Substitutions in a nanobody designed against CyaY

The target is the iron donor protein CyaY from Pseudomonadaceae.

Target sequence: MHELSEDEFNKQADQLQDQIEHAMDASGLDLDMEQREGSLVLMLAEGPRLVIGRQPASREIWLAAPDSTRHFGYRLGEGWLHDCDDEPLASVLSDILEDLTGEEVELELDTE

Starting nanobody sequence: EVQLVESGGGLVQPGGSLRLSCVGSGRTIDFILAGWYRQAPGQEPEFLARIENDGDTEYADSVKGRFTISRDLAKSTVYLQMDYLKPEDTAVYYCNAITWDEPAEAWGQGTQVTVSS

The predicted pose of the binder on its target:
């Protein structure tokens, strides 16, 4: 059922959150970031918060926006994929950020 | 810091119903996720239900069709409606939640539910 053990999942989740943090720093968007006990909080200067959190028991990353929460599982060789349509997390996050800021956002996250 | 308070537990006859409530104390609570678990003495904790900020729900097979999770956004409250209760449902019921202010799991102290004739 799960490709990763809980420990392996947490390591991959840590790497993902670090990659997102670096990508946000490089993006030029006006936002602040905060790490909170396994979650990464993105705080837009004029806009809502976004939260990237984890559920280790299900081996899922969740991305919460004000009106939606999306879940992602890790697939070896393909990275973090949205559970219902296999859309990469980077694409989903970029779309959300573009909708909220009005600026084009391209995030490059490692898939392996 | 968020403190969750469960209420609505008690003694009920088999076939009866209870509604549990979970509310944050100390300040207004916006939930990202909220859920209910239970633990009977000598047993592992059991997941029951989860509701997400978009209203999507998930239920354990053991309670599907009998338990309903819901929320009242205006009151920042999460409910668990429990129908057709059985003696096997006897346990301490816990809510948990992840909130926008503290996006790490918070747990309540639990409320006892006892189903007995």
């Amino acid at each position: 059922m799960h490709e990763l053990s809980e420990d392996e999942f947490n390591k991959q989740a840590d790497q993902l959150q670090d990659q997102i943090e670096h990508a946000m720093d490089a993006s030029g968007l006006d936002l602040d970031m905060e790490q909170r006990e396994g979650s990464l909080v993105l705080m837009l200067a004029e806009g809502p918060r976004l939260v990237i959190g984890r559920q280790p028991a299900s081996r899922e990353i969740w991305l919460a926006a004000p009106d939606s929460t999306r879940h992602f599982g890790y697939r070896l060789g393909e990275g973090w994929l949205h559970d219902c349509d296999d859309e990469p997390l980077a694409s989903v996050l970029s779309d959300i950020l573009e909708d909220l800021t009005g600026e084009e956002v391209e995030l490059e996250l490692d898939t392996e | 810091e968020v403190q969750l308070v469960e209420s609505g537990g008690g003694l009920v006859q088999p076939g009866g119903s209870l509604r549990l409530s979970c509310v944050g104390s100390g300040r207004t609570i916006d939930f990202i996720l909220a859920g209910w678990y239970r633990q009977a003495p000598g047993q592992e904790p059991e997941f029951l239900a989860r509701i997400e900020n978009d209203g999507d729900t998930e239920y354990a097979d053991s309670v599907k069709g009998r338990f309903t999770i819901s929320r009242d956004l205006a009151k920042s409250t999460v409910y668990l409606q429990m129908d057709y209760l059985k003696p096997e449902d006897t346990a301490v019921y816990y809510c948990n939640a992840i909130t926008w202010d503290e996006p790490a799991e918070a747990w309540g102290q639990g409320t006892q539910v006892t189903v007995s004739s």

All structures and outcomes here come from computational predictions of the interface, not from measurements.

The first candidate carries E52V in CDR2 (numbering is sequential along each chain). The starting design, its parent, has no reliable placement on the target, so E52 has no assignable contacts. The candidate underperforms in silico and is dropped. It too lacks a reliable placement, leaving the result unexplained.

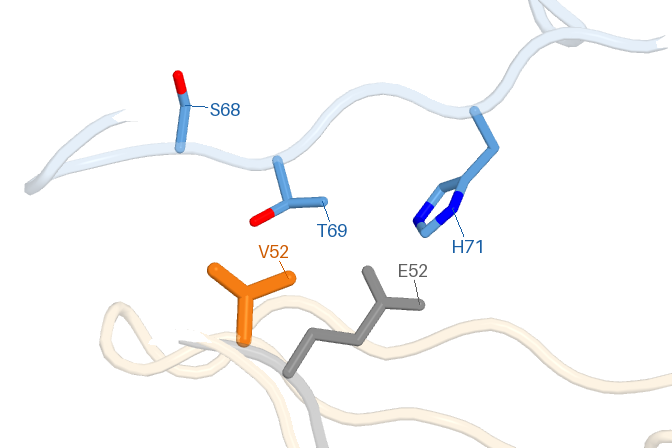
E52V is shown with target S68, T69 and H71, with the old side chain gray, the new one orange and target residues blue. These views use one predicted model apiece and draw its polar contacts as dashes; the text counts only contacts that most of the models share.

A104V alters a CDR3 alanine whose partners are likewise unknown. Candidate and parent perform about equally, and alanine stays. The binding mode remains uncertain.

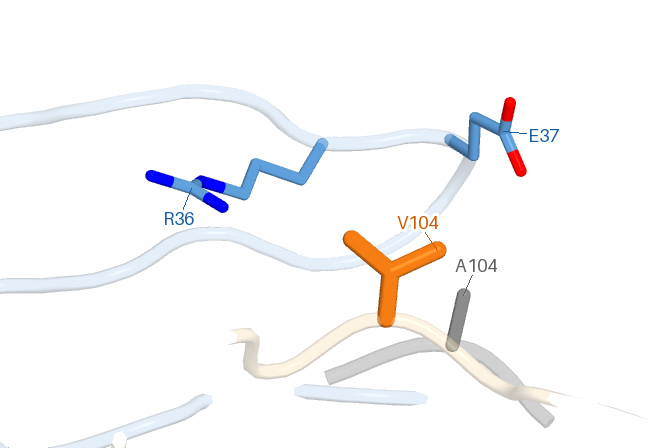
A104V is shown with target R36 and E37.

In CDR1, I32P replaces an isoleucine that also has no defined contacts. This candidate underperforms the parent. Proline may restrict the loop unfavorably, but there is no dependable complex to confirm it.

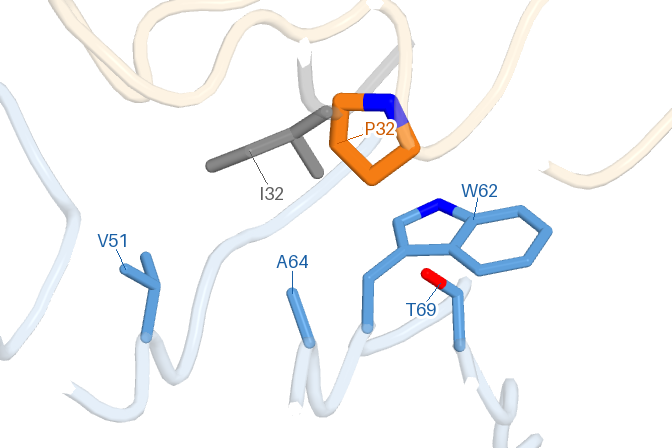
I32P is shown with target V51, W62, A64 and T69.

L33F changes the neighboring CDR1 leucine, again without known partners. The candidate outperforms in silico and becomes the parent. The nanobody now adopts a credible pose, with F33 against target Q55, W62 and H71. A flat aromatic ring probably fits this partly aromatic surface better than a branched leucine.

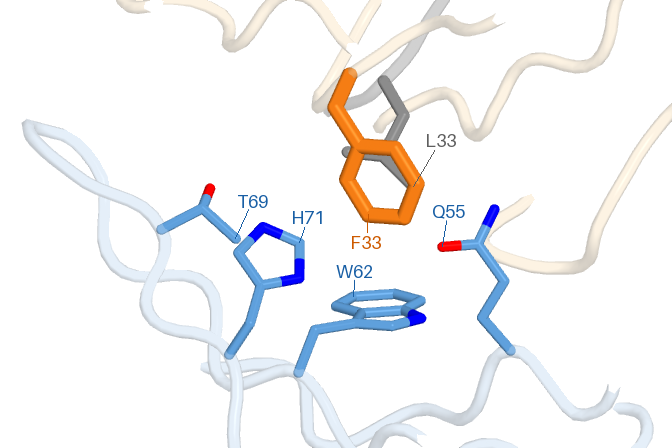
L33F is shown with target Q55, W62, T69 and H71.

I98V shortens a CDR3 residue that rests on target W62. It outperforms the parent and is carried forward. Valine keeps that contact, while in the nanobody framework Y37 gains a hydrogen bond to target S58 and W107 meets target A57. Removing one carbon may let the framework settle closer.

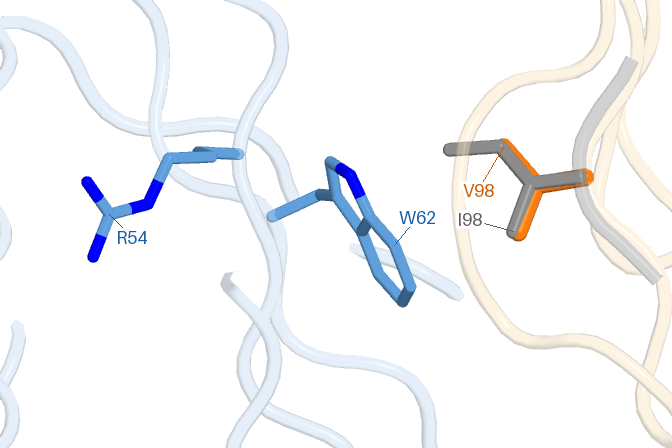
I98V is shown with target R54 and W62.

D54N removes the charge from a CDR2 aspartate that grazes target D67. The result is about level with the parent, which is retained. Asparagine makes the same marginal contact, suggesting that any repulsion between the two aspartates matters little.

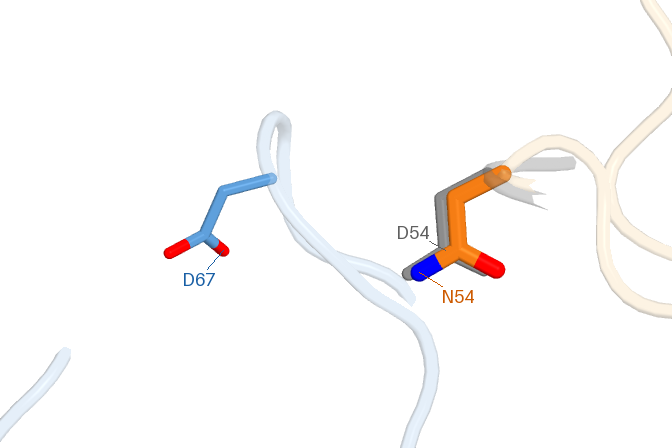
D54N is shown with target D67.

D101P replaces a CDR3 residue whose backbone hydrogen-bonds to target R36. In silico, the candidate underperforms. Proline loses this bond and only brushes target R49. Nanobody N96 gains a hydrogen bond to target Q55, and E102 a salt bridge to target R36, but nanobody W100, P103 and E105 lose contacts with target A64, S39 and Q55, respectively. The constrained backbone seems to rearrange the loop at a net cost.

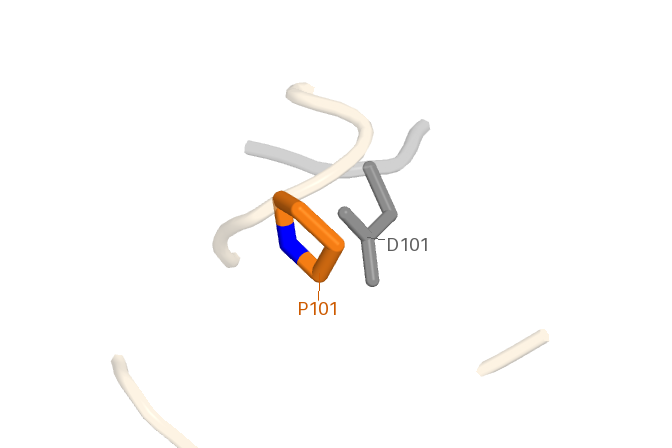
D101P is shown with no target residue near enough to be drawn.

E52L returns to the CDR2 glutamate, which now hydrogen-bonds to target H71. The candidate outperforms by a wide margin and becomes the parent. Leucine lies against target T69. Nearby, nanobody R50 gains a hydrogen bond to target Q55, while N53 bonds to the backbone of target A65 and contacts target S68. A medium-sized nonpolar residue may seat the loop so that its polar neighbors can engage. Valine, tried earlier, is shorter and branches nearer the backbone, although it also had a different parent.

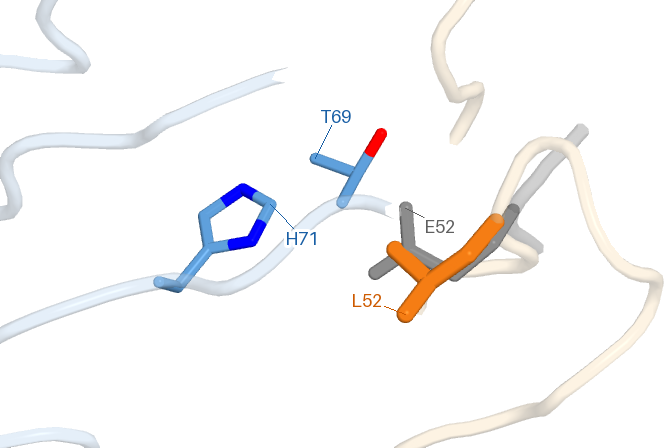
E52L is shown with target T69 and H71.

A104P changes the CDR3 alanine, which in this parent sits against target E37. The candidate underperforms severely, and the nanobody can no longer be placed reliably. A second proline directly after its P103 may prevent the loop from taking the required shape.

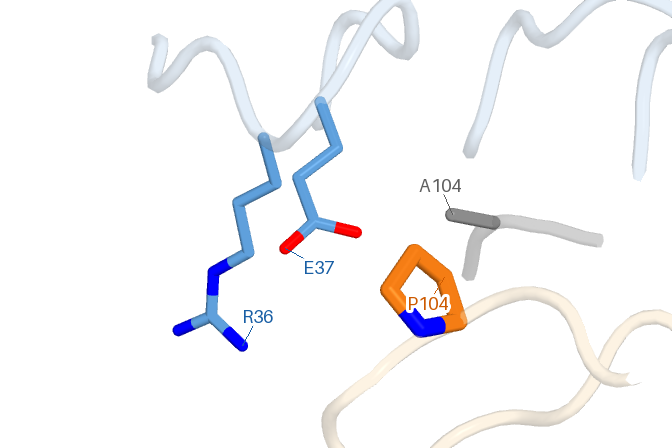
A104P is overlaid on the parent's pose, with target R36 and E37.

N96Y replaces an asparagine at the base of CDR3 that lightly touches target Q55. It greatly underperforms the parent. No trustworthy complex emerges, so the cause is uncertain, but there may be too little room for a tyrosine ring.

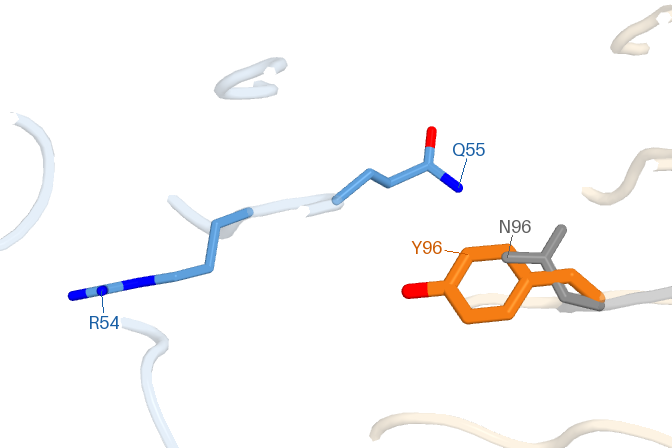
N96Y is overlaid on the parent's pose, with target R54 and Q55.

L52W enlarges the CDR2 leucine that contacts target T69. This candidate also underperforms heavily. Tryptophan reaches target W62, T69 and H71, and nanobody D54 gains contacts with target S68 and T69. However, nanobody I32 shifts from target T69 to V51, and F33 loses target Q55 and H71. The large ring apparently competes with F33 for the same surface, so touching more of the target need not help.

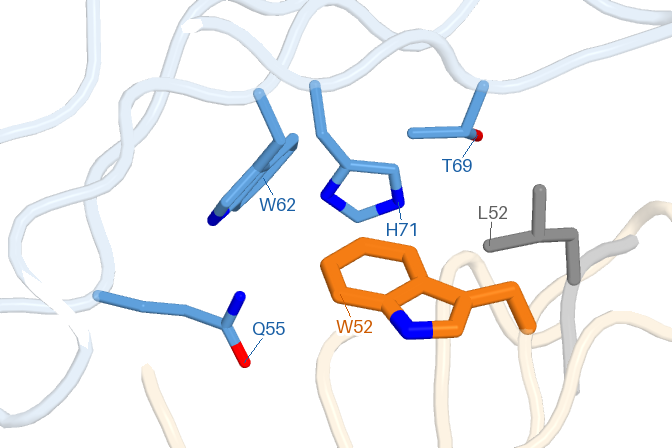
L52W is shown with target Q55, W62, T69 and H71.

R50K exchanges a CDR2 arginine that hydrogen-bonds to target Q55 and H71, lies against that histidine and forms a salt bridge with target E60. The candidate underperforms by a large margin. Lysine keeps the contacts with target E60 and H71 and adds a salt bridge to D83, but loses Q55. In the framework, Y37 parts from target S58 and E44 from target R59. Charge alone seems insufficient: arginine's broad, planar head can link partners that lysine's single amine cannot reach together.

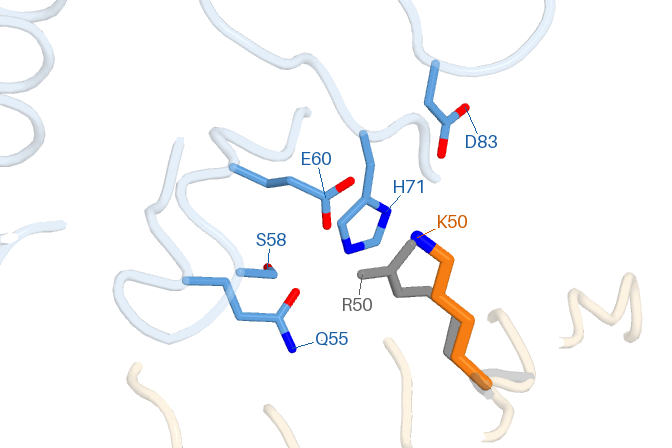
R50K is shown with target Q55, S58, E60, H71 and D83.

E58D shortens a CDR2 glutamate close to the like-charged target D83. In silico it strongly underperforms. The two negative charges remain close, and nanobody N53 loses its contact with target S68 and its bond to the backbone of target T69. The cost may therefore be indirect, through a shift in CDR2.

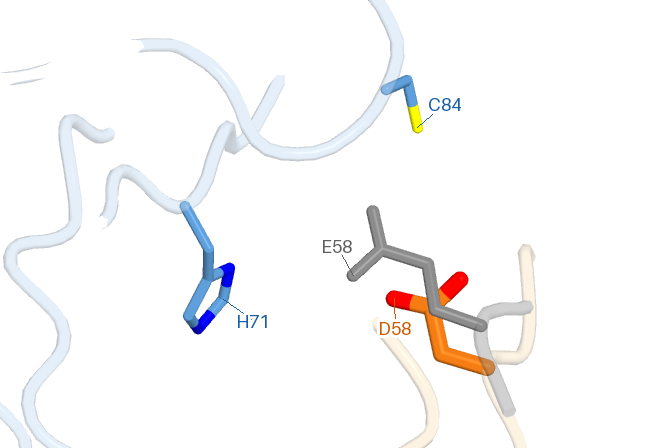
E58D is shown with target H71 and C84.

N53L replaces the CDR2 asparagine that hydrogen-bonds to the backbone of target A65, P66 and T69 and to the T69 side chain, while resting on target S68. The candidate underperforms drastically and has no dependable binding mode. Leucine is similar in size, but its side chain cannot form hydrogen bonds, which probably anchor this loop.

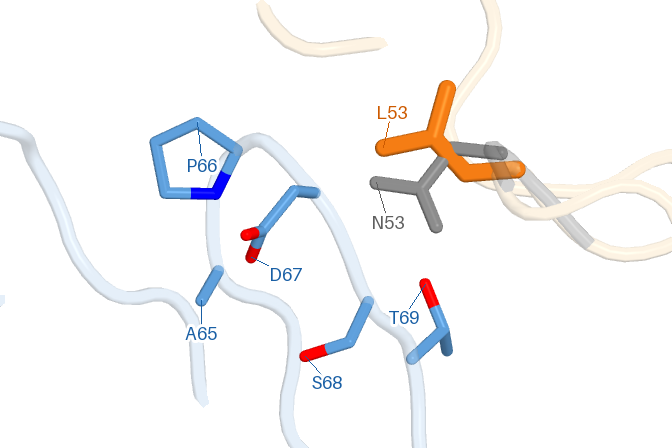
N53L is overlaid on the parent's pose, with target A65, P66, D67, S68 and T69.

F33Y adds a hydroxyl to the CDR1 ring lying on target Q55, W62 and H71. It underperforms the parent sharply. Tyrosine retains these partners and hydrogen-bonds to target W62, yet nanobody E44 loses its salt bridge to target R59, and R50 its bond to target H71. Accommodating the hydroxyl may displace the surrounding interface.

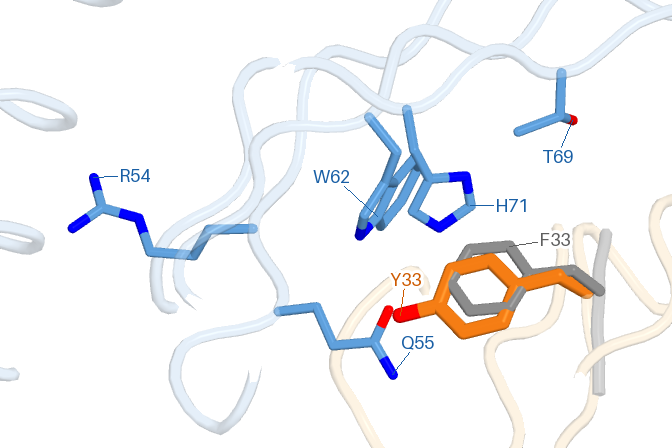
F33Y is shown with target R54, Q55, W62, T69 and H71.

F33M puts a flexible chain in place of the same ring on target Q55, W62 and H71. The candidate underperforms, though less than the tyrosine variant. Methionine touches the same residues, but hydrogen bonds from nanobody Y37 to target Q55 and from R50 to target H71 disappear. Together with leucine and tyrosine, this suggests a preference for a rigid ring without a polar tip.

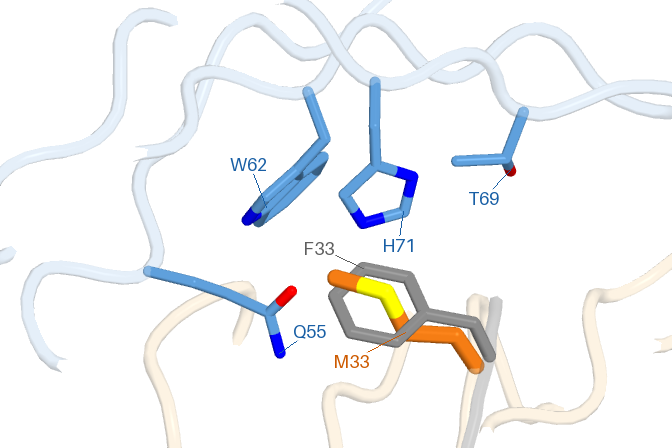
F33M is shown with target Q55, W62, T69 and H71.

N96L revisits the CDR3 asparagine that skims target Q55. The candidate roughly matches the parent and is not adopted. Leucine makes equally slight contact, while nanobody R50 gains a salt bridge to target D83 and E105 loses its hydrogen bond to target Q55. Given the tyrosine result, size appears to matter more here than polarity.

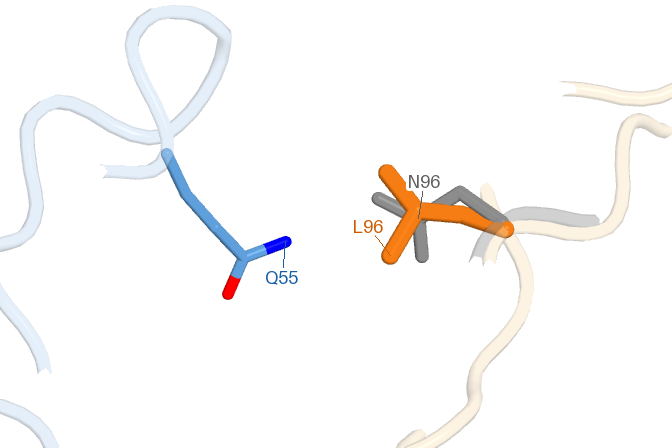
N96L is shown with target Q55.

The best design carries L33F + E52L + I98V. It far outperforms the starting nanobody in silico, and its interface is predicted with confidence.

Final sequence: EVQLVESGGGLVQPGGSLRLSCVGSGRTIDFIFAGWYRQAPGQEPEFLARILNDGDTEYADSVKGRFTISRDLAKSTVYLQMDYLKPEDTAVYYCNAVTWDEPAEAWGQGTQVTVSS

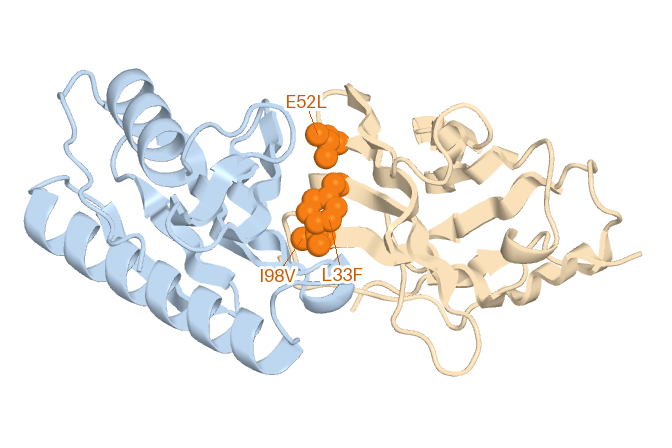
The final complex is shown with the target pale blue, the nanobody pale orange and the side chains that differ from the start as orange spheres.

Against CyaY, the predictions favor a closely fitted nonpolar center around target W62, T69 and H71. The nanobody supplies it with isoleucine at 32, phenylalanine at 33, a medium-sized leucine at 52 and a compact valine at 98. Its W100, never varied, extends the packing to target V51, A64, A65 and P66.

Around that center, they favor specific polar side chains: arginine at nanobody position 50 to link target Q55, E60 and H71, and asparagine at 53 to hold the target backbone at A65, P66 and T69. Glutamate is preferred to aspartate at nanobody position 58. Framework Y37, E44 and W107 add modelled contacts along target Q55 to R59, although none was tested directly.

The predictions disfavor proline at nanobody positions 32, 101 and 104, bulky rings at 52 and 96, and a hydroxyl or flexible chain at 33. In these models, even a conservative substitution that adds a contact can be costly when it disturbs the contacts of its neighbors.